The target is FliW, a flagellar assembly factor from Desulfosporosinus.

Target sequence: MNNNVYYFAQGLPGFEDLRRFRLVEEEGVPFARLISVEEERIGFILIRPALLFPDYGVEVDDKSAETLKLNPAANEAGSANTNLDEKQNINVDIWAIVTMNKEDFAQNTVNLRAPILLNNIHKVGIQLILMDEKYLTKQPLIKDKSFSQEQEGAVG

The starting design is an 88-residue minibinder: MKEEIFEINGLKVTLKEYGNLLFIFLSIKDGPDIPLLIIADDEEERDEKKEALKKFLEELKKSDLTAKEVKKEIIKFSKENRYPKYQR

Modelled complex:
């Protein structure tokens, strides 16, 4: 029942008092839901941003990495085997909140500016705010003129 | 922006086109609304996948599958057809 509950030590921006969220996934469905355990009416629709934006990546600062329990030297200081080559790159999922509006599809956007990072081993999560202005909070879901700039002859 | 609605054995299926994307919304009255996505390189590939899906829906309509079973088949279809042929 609660095996997919993640602890957010800092909550989410705007919901700092909500600290536990359940990740709800269904096999084959490309969207997930992140639902507050404390207030089930509060939830978010998530997508893996690489599904639509394959080059999307996130740099994680040292403090956020510690919160996510990603730093093997700090979090696994007593373990000699965990720190080098089989580390956490398989342990952290990158998600982005999608605004889904069936009535107005121009409002369907993904927030690439504030990804949600989940450590699926330690069951902790954070939402980062990326500083680079190239990341939009309301990135449209469709491929736009930007995909035609440097693609293999601009398909389409 | 084109929208098409189907009823298949108690499952409501809404297909909605948006650029190179095909959204599929599955709705059972007592269950959650399930969004699915098929991604194409362009609108021509999107339309080809949409027509393939519509043919599949017609076959499901002839079946004796329950709404939940139809839902699972459509989810499987969307997963198998999710990515464009020419993924970068």

The site on FliW is mostly loops: the stretch from E26 to F31, then M100, K102 and N108, and farther along L141, I142, K143 and K145. Helices contribute L51, L52, F105 and A106, and a strand adds I47. Every structure and binding outcome here is computed, not measured. Each design is compared with its parent, the best design up to that point, and mutations always refer to the binder.

## Design 1: E3->K + L21->R

E3, on the binder's first strand, has no steady contact with FliW, while L21, on the third, rests against the target's L141 and I142. It would seem from the prediction that the pair leaves affinity far lower, so the parent stays.

K3 finds no partner either. R21 hydrogen-bonds to the backbone of target L52 and touches L52 and I142, while binder Y18 picks up L141. A charge among these greasy side chains is the likely cost, though it is not tested alone.

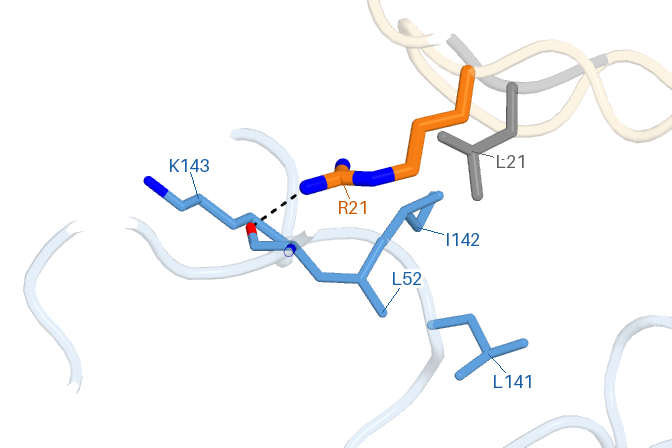
L21->R beside target L52, L141, I142 and K143, with the old side chain gray, the new one orange and the target's residues blue. Here and below, any dashes link polar atoms that lie close in one sampled model; the text goes by what most predictions agree on, which may be fewer bonds.

## Design 2: F25->E + L37->V + K71->E

F25 lies against the target's M100, K102 and F105, L37 touches its F31, and K71 forms a salt bridge with its E26. Relative to the parent, this is predicted to be a far poorer binder.

No reliable pose emerges. Swapping a ring for a charge, shortening a hydrophobic side chain and facing one acid with another could each contribute.

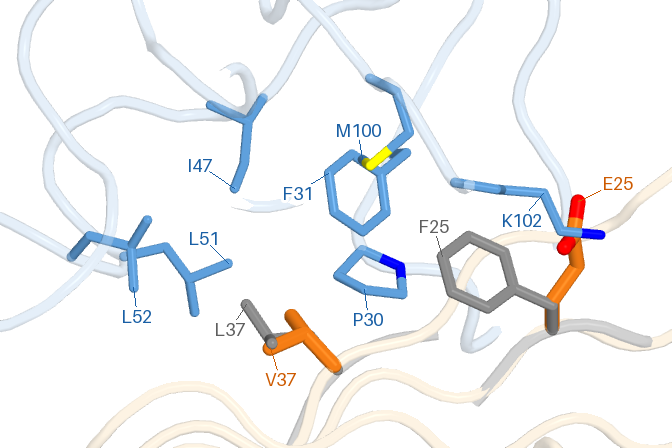
F25->E and L37->V laid onto the parent's pose, near target F31, M100 and K102.

## Design 3: L21->R + R82->L

L21 sits on the target's L141 and I142. R82, in a loop, hydrogen-bonds to the backbone of target G28 and leans on P30 and L51. Checked in silico, the pair looks like a large downgrade.

The model cannot place this binder with confidence. Leucine's side chain cannot supply R82's hydrogen bond, but L21->R may be enough to explain the drop.

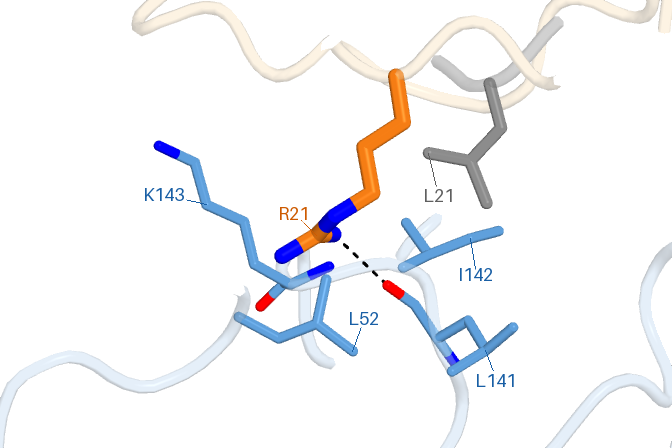
L21->R with target L52, L141, I142 and K143.

## Design 4: F23->W + K71->R + Y83->Q

F23, on the third strand, nestles among the target's M100, F105 and L141. K71 pairs with target E26, and Y83 touches target L51. These mutations would seem to raise predicted affinity, and all three carry forward.

W23 keeps the old contacts and also reaches target F31, while R71 and Q83 only graze their partners. Binder Y18 gains target A106 and P35 gains M100, while K16 and F25 let go of K102. The larger ring plausibly fills the hydrophobic patch better, but the credit cannot be separated.

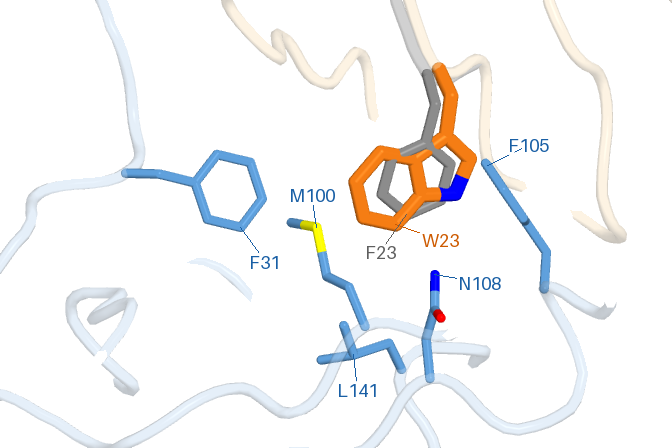
F23->W among target F31, M100, F105, N108 and L141.

## Design 5: I34->T

I34, on the fourth strand, touches the target's V29. Relative to the parent, threonine makes a better binder in the model, and this design becomes the parent.

T34 still touches V29, so the contacts don't explain the gain. Threonine keeps the branched shape that suits a strand while being more polar.

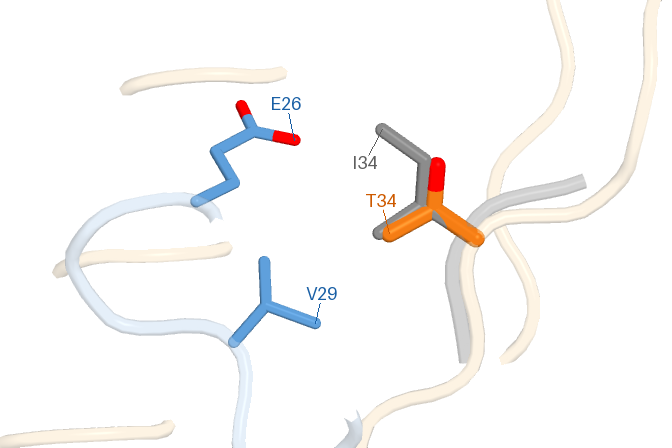
I34->T next to target E26 and V29.

## Design 6: E3->K + L21->R

This pair returns on the current parent, where E3 has no steady partner and L21 touches target I142. In silico, it looks like a steep downgrade.

K3 stays off the interface, and R21 hydrogen-bonds to the backbone of target L141. Binder W23 gains target I142, but I39 loses L52. A backbone hydrogen bond again appears to be a poor trade for leucine's fit.

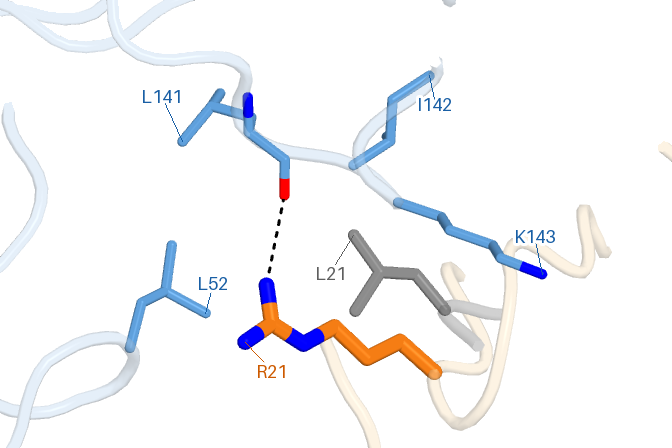
L21->R amid target L52, L141, I142 and K143.

## Design 7: F25->R

F25, on the third strand, lies against the target's F105. Arginine here would seem to leave predicted affinity much lower.

R25 holds no steady contact. Since this mutation stands alone, it suggests that the pairing of the two aromatic rings matters, which also fits the result with glutamate in design 2.

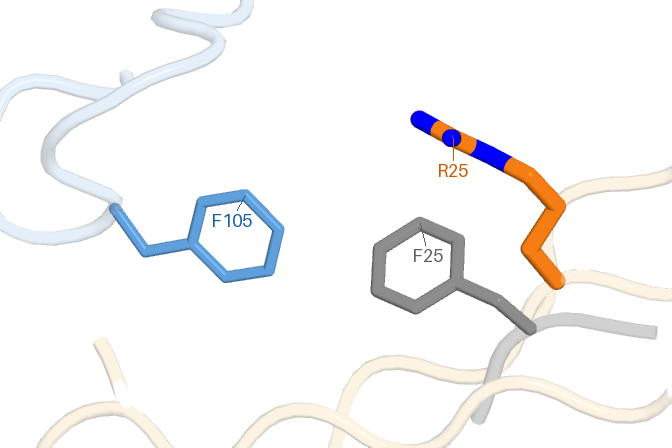
F25->R beside target F105.

## Design 8: L21->I + L37->F + R82->N

In this parent, L21 touches target I142, and L37 only brushes target P30, F31, L51 and L52. R82 holds the backbone of target G28 and rests on P30 and L51. Against the parent, the trio is computed to bind far more weakly.

F37 settles against target P30, F31 and I47, and binder D33 picks up K102. But I21 makes only glancing contact, N82 has no steady partner, and binder P35 and I39 lose target M100 and L51, respectively. The new ring apparently cannot offset these losses.

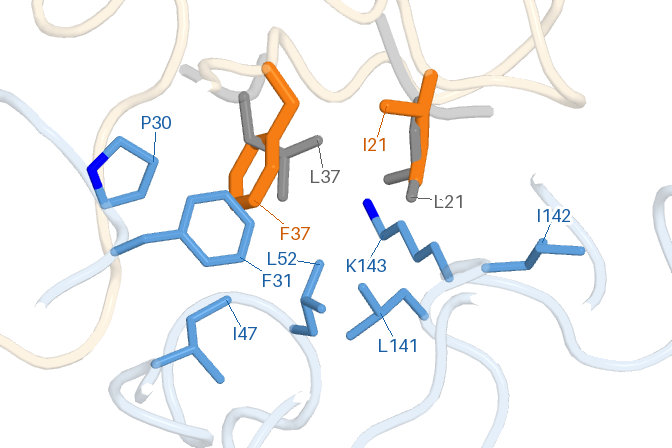
L37->F and L21->I with target P30, F31, I47, L141 and I142.

## Design 9: I5->T + Y18->A

I5, on the first strand, has no steady contact. Y18, on the second, touches the target's F105, A106 and I142. Checked computationally, the pair looks like an upgrade, and both mutations are kept.

T5 stays clear of FliW, and A18 retains F105 and A106. Binder N20 gains a hydrogen bond to the backbone of target K143, W23 reaches N108 and L37 meets F31, though P35 loses M100. Removing the bulky ring may let the sheet settle closer, although neither mutation is tested alone.

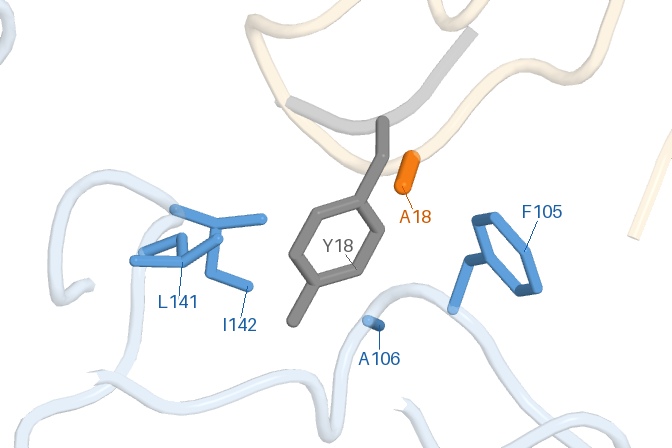
Y18->A near target F105, A106, L141 and I142.

## Design 10: N20->A + R71->K

N20, in a loop, lies against target K143 and hydrogen-bonds to its backbone. R71, on the second helix, now forms a salt bridge with target E26. It would seem that modelled affinity falls sharply with these mutations.

K71 keeps the bridge, but A20 scarcely reaches K143. Binder D41 also loses its salt bridge to K143, and Q83 its hydrogen bond to the backbone of target L51. Losing the asparagine is the likelier cause.

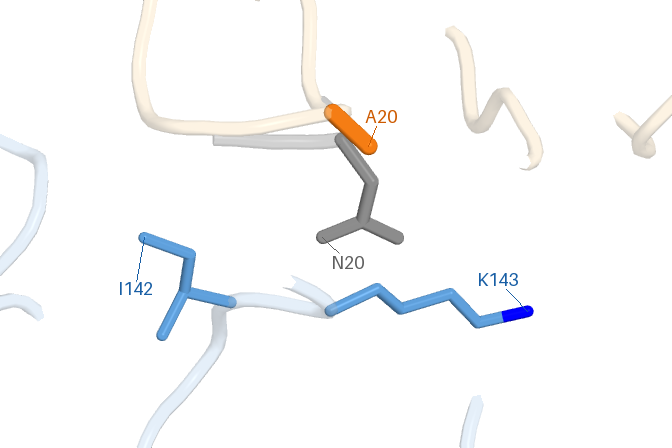
N20->A beside target I142 and K143.

## Design 11: M1->L

M1, at the binder's tip, touches target F105. Relative to the parent, leucine gives an equivalent predicted binder, so the parent stays.

L1 makes no steady contact, which suggests that the methionine's contribution is small.

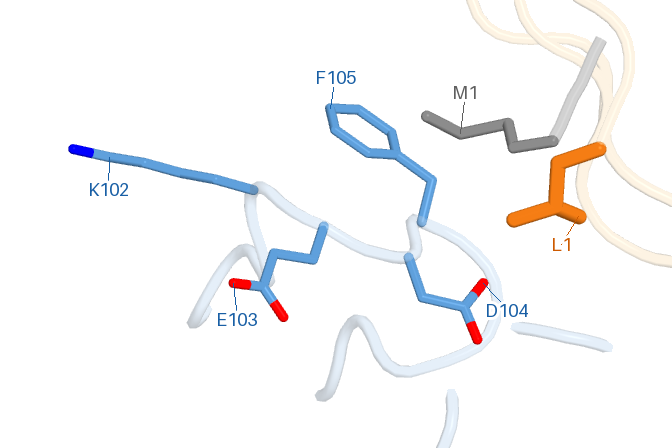
M1->L near target K102, E103, D104 and F105.

## Design 12: N20->L

N20 hydrogen-bonds to the backbone of target K143. Tested in silico, leucine in its place looks like a major downgrade.

The prediction gives no trustworthy pose. Leucine is close to asparagine in size but lacks its amide, so, as with alanine, the missing polar group is the probable problem.

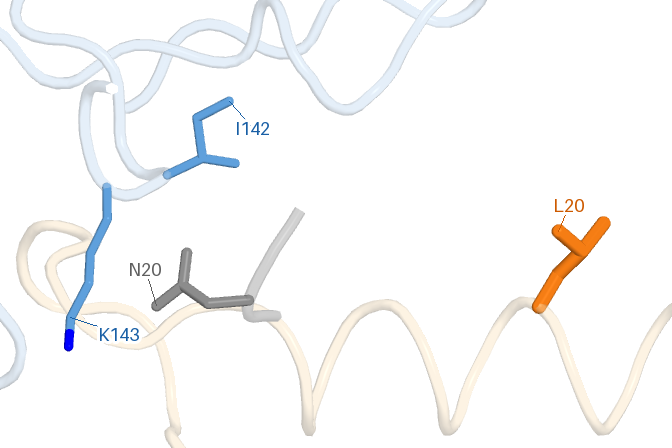
N20->L laid onto the parent's pose, by target I142 and K143.

## Design 13: L21->F

L21 rests on the target's L141 and I142. Phenylalanine would seem to lower predicted affinity.

F21 keeps L141 but trades I142 for target L52, which binder I39 no longer touches. The ring may crowd its neighbor. Together with the earlier variants, this suggests that shape matters here as well as hydrophobicity.

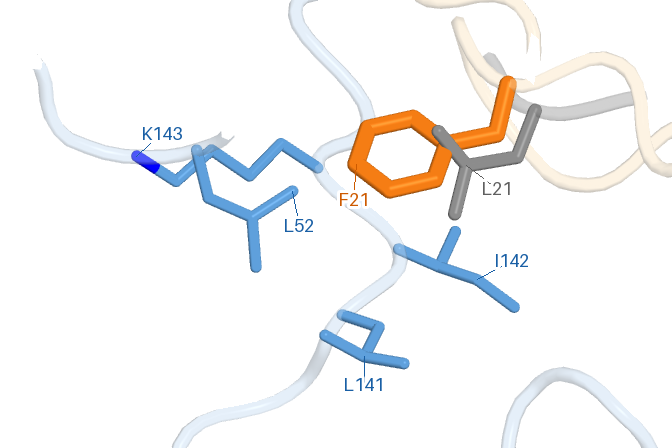
L21->F among target L52, L141, I142 and K143.

## Design 14: I75->W

I75, on the second helix, sits against the target's G28 and V29. Relative to the parent, tryptophan makes a much poorer binder in the model.

No convincing pose is found. Glycine lets the helix come very close to the target's backbone, probably leaving no room for so large a ring.

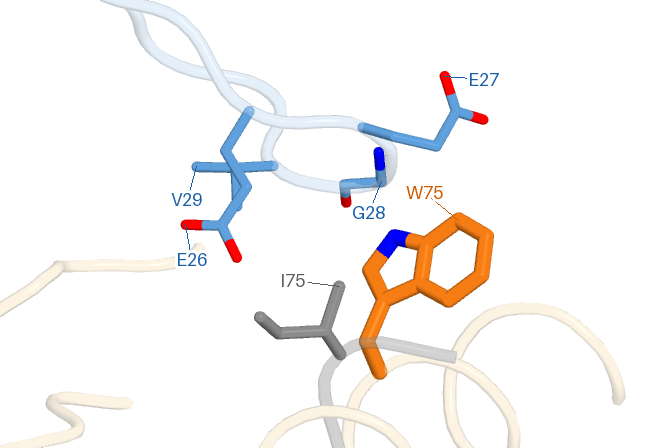
I75->W laid onto the parent's pose, against target E26, E27, G28 and V29.

## Design 15: L36->I + A40->H + E43->Q

L36, on the fourth strand, touches target V29. A40 only brushes target K143, as E43 does K145. Checked in silico, the set looks like a downgrade.

I36 loses V29 and just skims target P30 and F31. H40 and Q43 have no steady partners, though binder N20 gains target I142. The lost V29 contact may be responsible, as may removing an acid near a lysine.

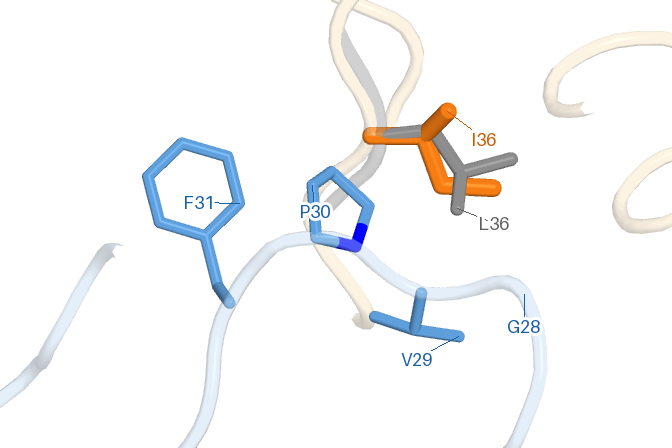
L36->I beside target G28, V29, P30 and F31.

## Design 16: M1->F + K16->R

M1 and K16, the latter on the second strand, both touch target F105. The pair would seem to leave predicted affinity about where it was, and is not carried forward.

R16 keeps the contact, as another long, basic side chain might be expected to. F1 merely grazes target E103, again suggesting that the tip matters little.

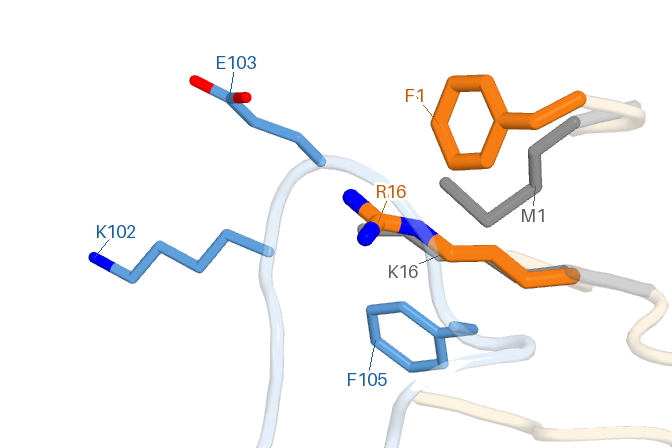
K16->R and M1->F near target K102, E103 and F105.

## Design 17: L21->E + A40->H + I75->Y

L21 rests on target L141 and I142, A40 brushes target K143, and I75 meets target G28 and V29. Compared with the parent, this is predicted to be a far weaker binder.

The pose is too uncertain to read. A charge at 21 and a ring at 75 both echo earlier setbacks, and either could be responsible.

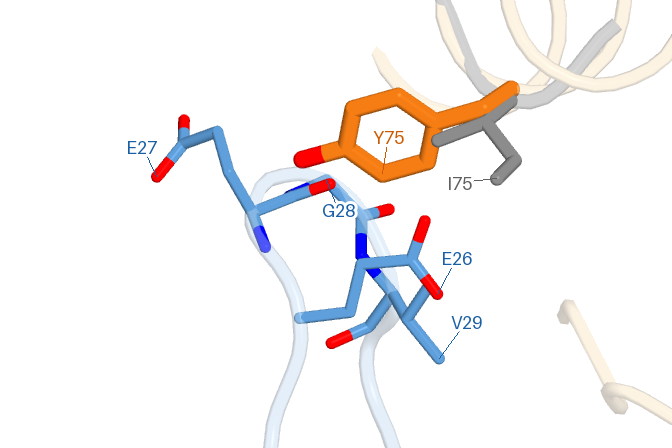
I75->Y laid onto the parent's pose, by target E26, E27, G28 and V29.

## What FliW wants from a binder

The best design overall is design 9, carrying I5->T + Y18->A + F23->W + I34->T + K71->R + Y83->Q. It is predicted to bind far better than the start, with a confidently modelled interface.

Final sequence: MKEETFEINGLKVTLKEAGNLLWIFLSIKDGPDTPLLIIADDEEERDEKKEALKKFLEELKKSDLTAKEVRKEIIKFSKENRQPKYQR

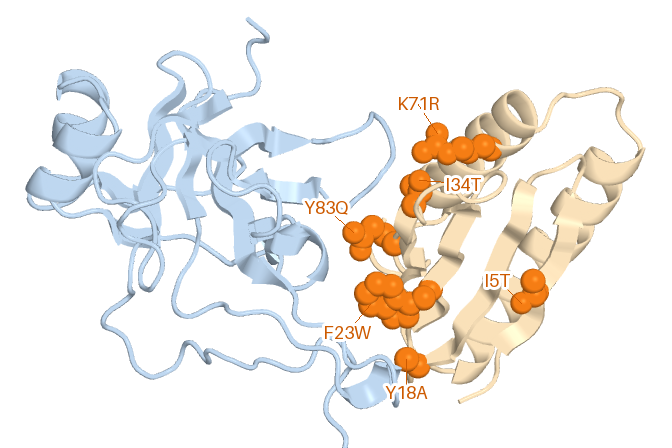
The final complex, with the target pale blue, the binder pale orange and the side chains that differ from the start as orange spheres.

The predictions favor a hydrophobic sheet face built on three binder positions: leucine at 21 against target L141 and I142, tryptophan at 23 among target F31, M100, F105, N108 and L141, and phenylalanine at 25 on target F105. Binder L36, L37 and I39 extend that face to the target's V29, F31, L51 and L52. Alanine suffices at 18, threonine is preferred to isoleucine at 34, and position 1 is tolerant.

Around this core, they favor asparagine at 20 for the backbone of target K143, and a compact hydrophobic side chain at 75 against target G28 and V29. The best model also has binder R82 and Q83 bonded to the backbones of target G28 and L51, with salt bridges from binder D41, R71 and K79 to target K143, E26 and E27, respectively.

The changes to avoid, by these predictions, are a charge at 21 or 25, a differently shaped hydrophobic residue at 21, a nonpolar residue at 20 and a bulky ring at 75. Replacing R82 also looks risky, though it was only tried alongside other mutations.